Scientist: The starting design is a nanobody against the glucitol/sorbitol PTS EIIA protein of Ligilactobacillus equi.

Target: MREGEEMLTIEIQSVGPKIKPTKDNFLILFKDDAPDSIKEVALIHNYQGDFPADYLKVGTKISFGQSQYTITKVGDLVTANLNEIGHTVFYFQDVPGDEAIMHNGIYLSPAQTPSLVAGDKIIFH

Nanobody: QVQLQESGGGLVQAGGSLRLSCAASERSSSINAMGWFRQAPGREREFLAQISWIYGVTYYAESVKDRTTISRDNAKNTVYLEMNNLNADDTGIYFCAASYILGVVGPEYYQYWGQGTQVTVSS

The predicted pose of the binder on its target:
Amino acid sequence: MREGEEMLTIEIQSVGPKIKPTKDNFLILFKDDAPDSIKEVALIHNYQGDFPADYLKVGTKISFGQSQYTITKVGDLVTANLNEIGHTVFYFQDVPGDEAIMHNGIYLSPAQTPSLVAGDKIIFH
Amino acid sequence: QVQLQESGGGLVQAGGSLRLSCAASERSSSINAMGWFRQAPGREREFLAQISWIYGVTYYAESVKDRTTISRDNAKNTVYLEMNNLNADDTGIYFCAASYILGVVGPEYYQYWGQGTQVTVSS
Repeated sequence: MREGEEMLTIEIQSVGPKIKPTKDNFLILFKDDAPDSIKEVALIHNYQGDFPADYLKVGTKISFGQSQYTITKVGDLVTANLNEIGHTVFYFQDVPGDEAIMHNGIYLSPAQTPSLVAGDKIIFH
Repeated sequence: QVQLQESGGGLVQAGGSLRLSCAASERSSSINAMGWFRQAPGREREFLAQISWIYGVTYYAESVKDRTTISRDNAKNTVYLEMNNLNADDTGIYFCAASYILGVVGPEYYQYWGQGTQVTVSS
């Protein structure tokens, strides 16, 4: 458990209109300096802080709006991409075999993609 | 604006290999991934391979991973595709693509596309 009961909170600024949570088993996260074509398919945020490794490990709880998830695997490029360009992909699916792990992916359980709207929060507990 | 140009297509004998190149007109700091796709007549574009532009990490479609290699030469702004043991099902137009997104493989997530190069496998 992290010291001081700290949480990392990201507010969703926009939800790409091409996101289909009943069809897609992933959500793309990208910072608000993304081109318009990315904004059509991604959750957009303006978080300017760090993404410390303590929040990005197996067993960490993440809330997406009202839905709660547990991290089951973290790709080895996630920390770099989040801190450098505010980008990762959340996978709401079982962890695949080692050679199929997406290096910029955070795998989550349960395997149900949440529906989100602008103003919803992503909270790393 | 990145422009992508594929080369190396043509007629190949069954059992042979293809070796394609994709030259990028420049390196954008925003491009995170390069990918190869193909499209057979009457079919949708099929993902083959993706490489992280900066980190060199690769990912392959399961159907081709045992005979396919994606690689890059950052000094030449070029990405390569090699595929061995070709058969008639490998005939199609092969496309190089670039994306800001690393970690998804559908063609709708790629922002820049080459014109494609035809590969025809003869028996």

How does it sit?

Colleague: All structures and binding effects here are computed predictions, not measurements. Numbering runs sequentially along each chain, without an antibody scheme. The binder's CDR3 covers a hydrophobic patch comprising the target's Phe26, Ile28, Phe30, Ile38, Val41 and Val89. CDR2 rests against target Leu77, Ala100, Met102 and His103. CDR1's Asn32 hydrogen-bonds to target Asn81, and framework Lys65 forms a salt bridge with target Glu99.

Scientist: What does Tyr100Pro/Leu102Tyr/Gly103Ser do to the binder?

Colleague: It ranks far worse. Pro100 keeps the tyrosine's contacts, and Ser103 adds some with target Met102 and Asn104. Tyr102 reaches target Leu77 and Asn81 but loses the leucine's backbone hydrogen bond to Asn104. That loss may matter, though no replacement is isolated.

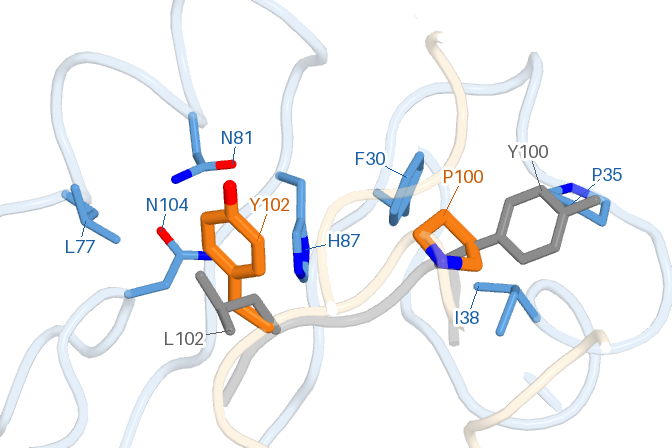
Leu102Tyr and Tyr100Pro near target Phe30, Ile38 and Asn104, with old side chains gray, new ones orange and target residues blue. Each close-up shows one of several predicted models, with close polar atoms joined by dashes; the text counts only contacts that most of the models share.

Scientist: And Tyr55Met/Leu102Thr/Tyr109Ala?

Colleague: This is expected to be a much weaker binder, and it has no reliable placement. Originally, Tyr55 touches target Leu77, Leu102 lies against Asn104, and Tyr109 covers Phe26, Ile28 and Val41. Alanine probably leaves much of that last surface bare.

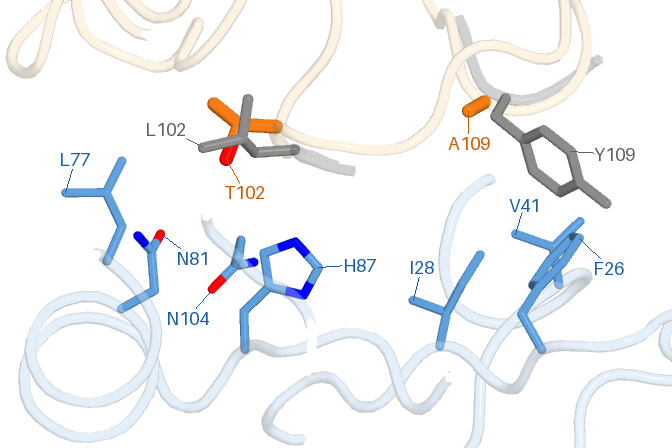
Leu102Thr and Tyr109Ala, overlaid on the earlier pose, near target Phe26, Val41 and Asn104.

Scientist: What about Gly103Trp alone?

Colleague: It is predicted to destabilize the complex severely, leaving the binding mode uncertain. The glycine's backbone hydrogen-bonds to target Tyr91, and a loop lying that close plausibly has no room for an indole ring.

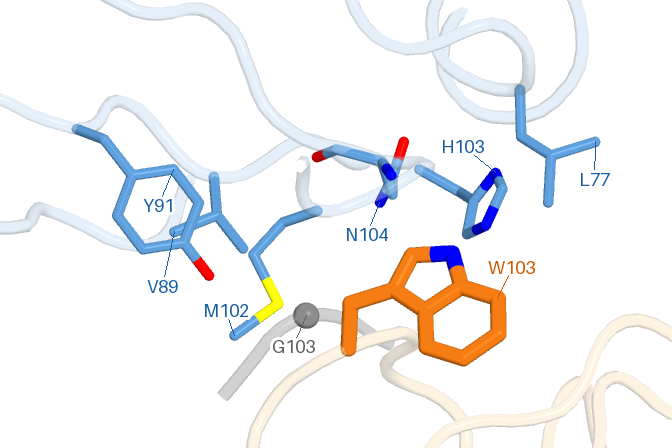
Gly103Trp beside target Val89, Tyr91 and Met102.

Scientist: How does Asn32Ser/Tyr100Phe/Leu102Ala fare?

Colleague: It ranks far lower, without a dependable docked position. Serine may be too short for Asn32's bond to target Asn81. Phenylalanine removes a hydroxyl from the ring lying against target Phe30, Pro35 and Ile38, while alanine trims the side chain meeting Asn104. Their effects can't be separated.

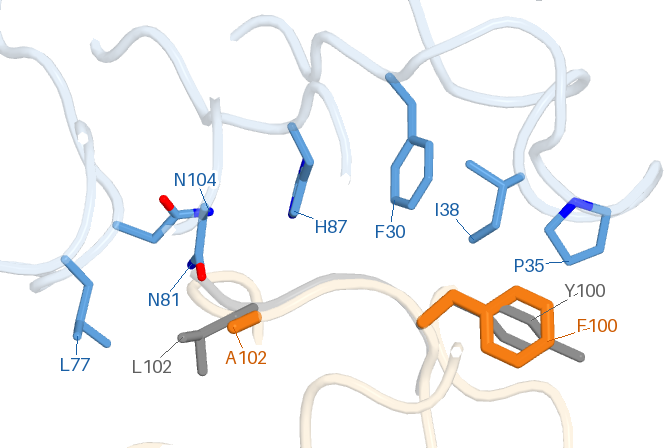
Tyr100Phe and Leu102Ala near target Phe30, Ile38 and Asn104.

Scientist: And Ile54Lys/Val57Ala/Gly106Leu?

Colleague: This variant is predicted to bind better and becomes the running best. Neither Ile54 nor Gly106 has a lasting target contact, whereas Lys54 forms a salt bridge with target Glu84 and Leu106 meets Phe26. Ala57 gives up target Leu77 but keeps His103, which now hydrogen-bonds with binder Thr58 through the backbone. Charge pairing and extra hydrophobic cover could both contribute. All three replacements carry forward.

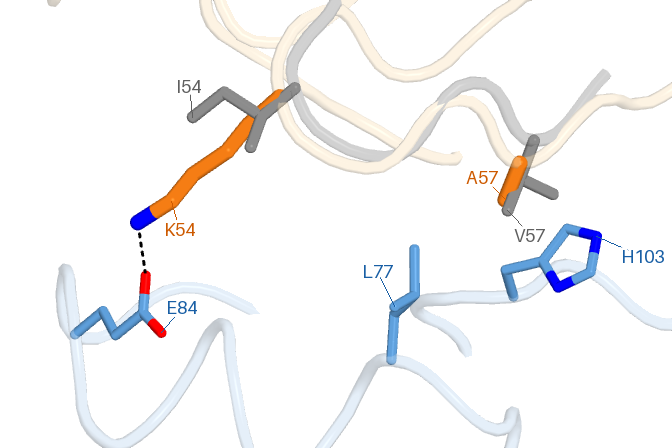
Val57Ala and Ile54Lys with target Leu77, Glu84 and His103.

Scientist: From there, what does Ala57Ile do?

Colleague: It ranks about the same, so alanine stays. Isoleucine keeps target His103 and regains Leu77, suggesting that there is room here but little reward for filling it.

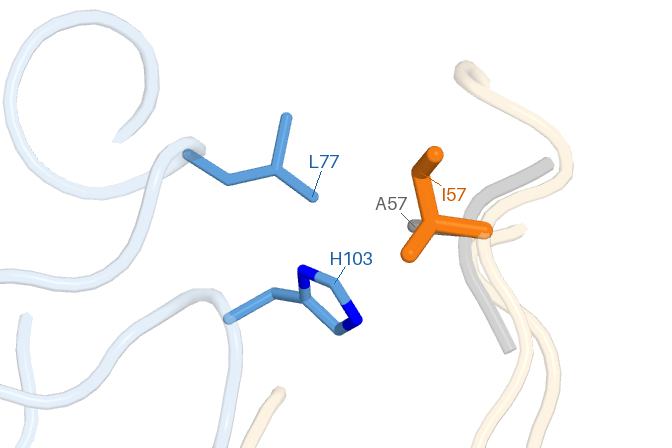
Ala57Ile beside target Leu77 and His103.

Scientist: What about Tyr59Pro?

Colleague: The prediction is much worse binding. Tyrosine touches target Ala100 and Met102, and proline retains only Met102. The binder also loses the links from Asn32 to target Asn81, Thr58 to His103 and Lys65 to Glu99. Proline restricts the backbone and lacks an amide hydrogen, so it may distort this stretch.

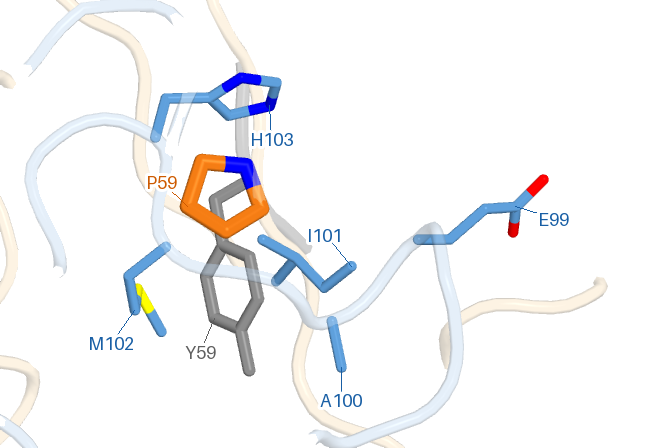
Tyr59Pro near target Glu99, Ala100 and Met102.

Scientist: And Tyr55His?

Colleague: Its rank is essentially unchanged, and tyrosine is kept. In the running best, Tyr55 leans on target Leu77 and hydrogen-bonds to Glu84. Histidine, another polar ring, does both. Added contacts from Lys54 to target Glu84 and Ala57 to Leu77 bring no evident gain.

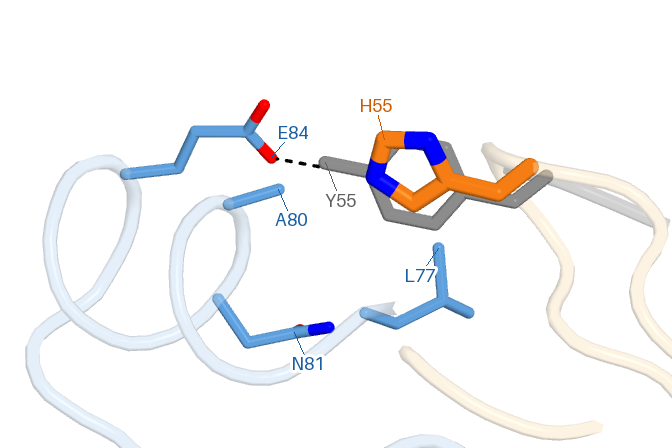
Tyr55His among target Leu77, Ala80 and Glu84.

Scientist: How does Val104Trp come out?

Colleague: It is predicted to destabilize the complex greatly, and no convincing arrangement emerges. Valine nestles among target Phe26, Ile28 and Val89. Tryptophan is also hydrophobic, but probably too large for that space.

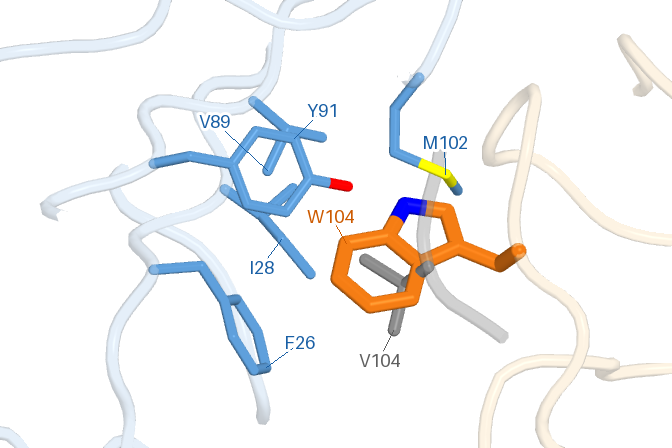
Val104Trp facing target Phe26, Ile28 and Val89.

Scientist: And Tyr55Leu/Tyr100Leu/Leu102Thr?

Colleague: That ranks far below the running best, with its placement unresolved. Leu55 cannot supply the side-chain hydrogen bond to target Glu84, and Leu100 removes the flat ring against Pro35 and Ile38. Threonine branches close to the backbone, which might disturb position 102's bonds to target His87 and Asn104.

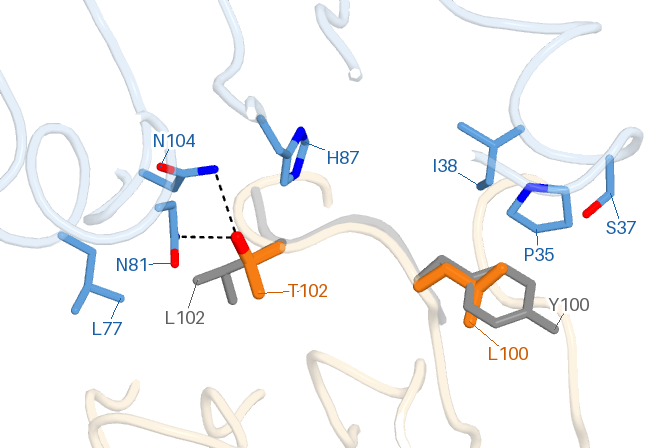
Leu102Thr and Tyr100Leu near target Pro35, Ile38 and His87.

Scientist: What happens with Tyr100His/Gly103Ala/Tyr109Glu?

Colleague: A much weaker binder is expected, and its position is uncertain. Histidine puts a smaller ring by target Pro35 and Ile38, and alanine adds a methyl near Tyr91. Glutamate brings charge where tyrosine covers target Phe26, Ile28 and Val41, which is likely unfavorable.

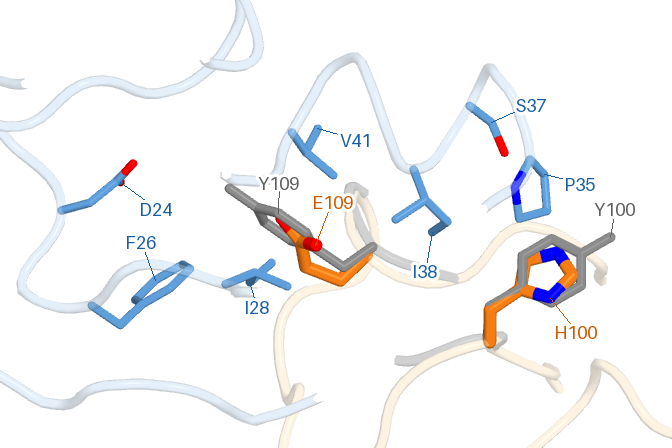
Tyr109Glu and Tyr100His, overlaid on the earlier pose, near target Phe26, Ile28 and Ile38.

Scientist: And Tyr55Phe/Leu102Gln/Tyr109Pro?

Colleague: It ranks much worse, and the binder sits differently. Phe55 touches target Leu77 and His103 but has no hydroxyl for Glu84. Gln102 loses the backbone bonds to target His87 and Asn104, and Pro109 keeps only Val41. The binder's Asn32, Lys54 and Thr58 lose their polar links too. New contacts, including a salt bridge from binder Glu108 to target Lys18, apparently don't compensate.

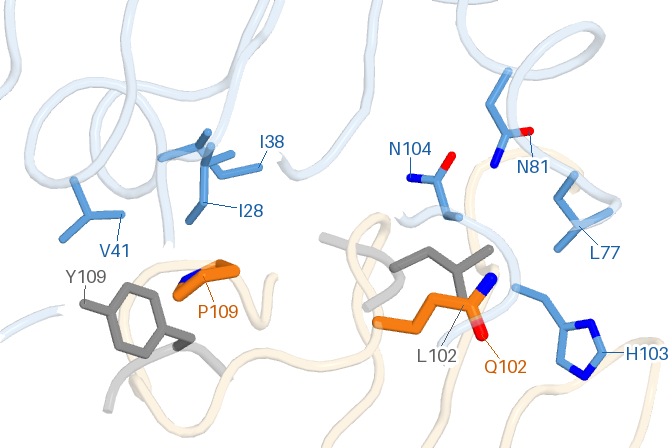
Leu102Gln and Tyr109Pro near target Ile28, Val41 and Asn104.

Scientist: What about Tyr55Thr/Gly103Phe/Val105Phe?

Colleague: It is predicted to bind far worse, with no trustworthy fit. Threonine may fall short of target Glu84. The phenylalanines could crowd the places where Gly103 meets target Tyr91 and Val105 touches Met102.

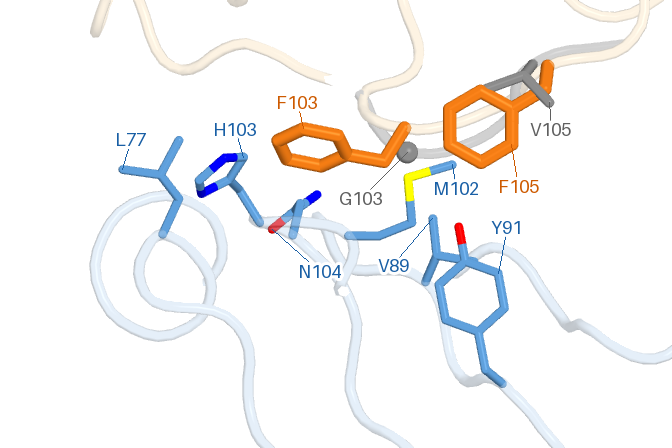
Gly103Phe and Val105Phe, overlaid on the earlier pose, near target Val89, Tyr91 and Met102.

Scientist: And Ala33Ser?

Colleague: This ranks higher and is carried forward as the running best. Neither alanine nor serine consistently touches the target at this CDR1 position, so contacts don't explain the gain. The hydroxyl might support the binder's own loops, but that is conjecture.

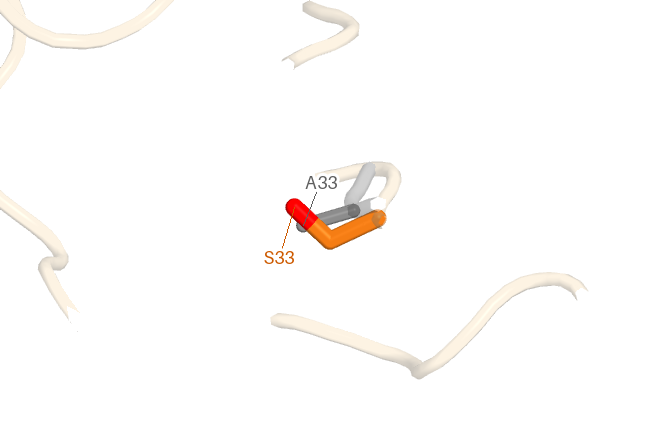
Ala33Ser, with no target residue close enough to be drawn.

Scientist: How about Ala57Phe/Gly103Glu/Tyr109Arg?

Colleague: It ranks far lower, and no credible complex appears. Phenylalanine adds bulk beside target His103. Glutamate adds size and charge near Tyr91, and arginine puts a charge where tyrosine covers the target's hydrophobic patch. Any of these could be responsible.

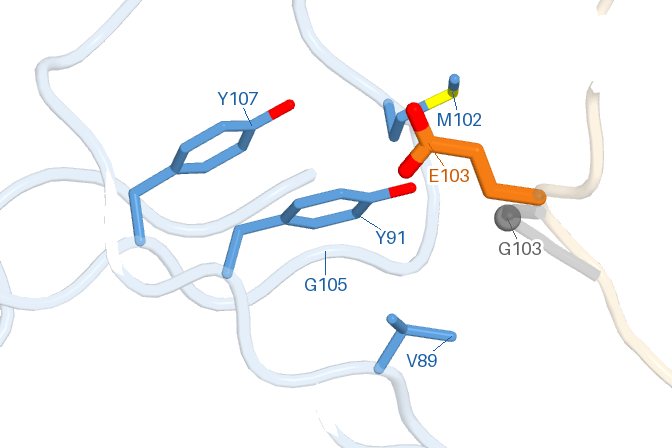
Gly103Glu, overlaid on the earlier pose, near target Val89, Tyr91 and Met102.

Scientist: Which design is best overall?

Colleague: The one carrying Ala33Ser/Ile54Lys/Val57Ala/Gly106Leu. It is predicted to bind far better than the start, with a confidently modelled interface.

Its sequence: QVQLQESGGGLVQAGGSLRLSCAASERSSSINSMGWFRQAPGREREFLAQISWKYGATYYAESVKDRTTISRDNAKNTVYLEMNNLNADDTGIYFCAASYILGVVLPEYYQYWGQGTQVTVSS

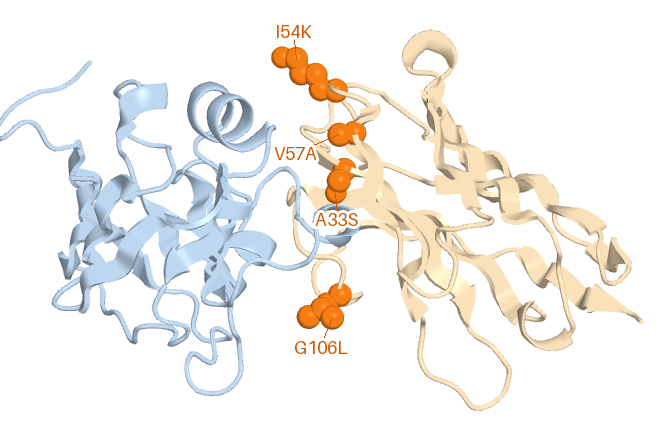
The whole final complex, with the target pale blue, the binder pale orange and side chains that differ from the start as orange spheres.

Scientist: So what does this target want from a binder?

Colleague: The predictions favor a closely fitted, hydrophobic CDR3. In the binder, that means compact Val104 against target Phe26, Ile28 and Val89, with Tyr100, Ile101, Leu106 and Tyr109 covering the surrounding surface. Leu102 and Gly103 supply backbone hydrogen bonds to target His87, Asn104 and Tyr91. Every variant altering binder position 100, 102 or 109 ranks far lower, though always with other replacements present.

In CDR2, they favor Tyr59 against target Ala100 and Met102, and a polar ring, tyrosine or histidine, at 55. Lys54 pairs with target Glu84, although its benefit is seen only in combination, and position 57 accepts alanine or isoleucine. In CDR1, serine is preferred to alanine at 33.

The clearest things to avoid are tryptophan at binder position 103 or 104 and proline at 59. Combined variants also caution against any side chain at 103 and against charge at 109.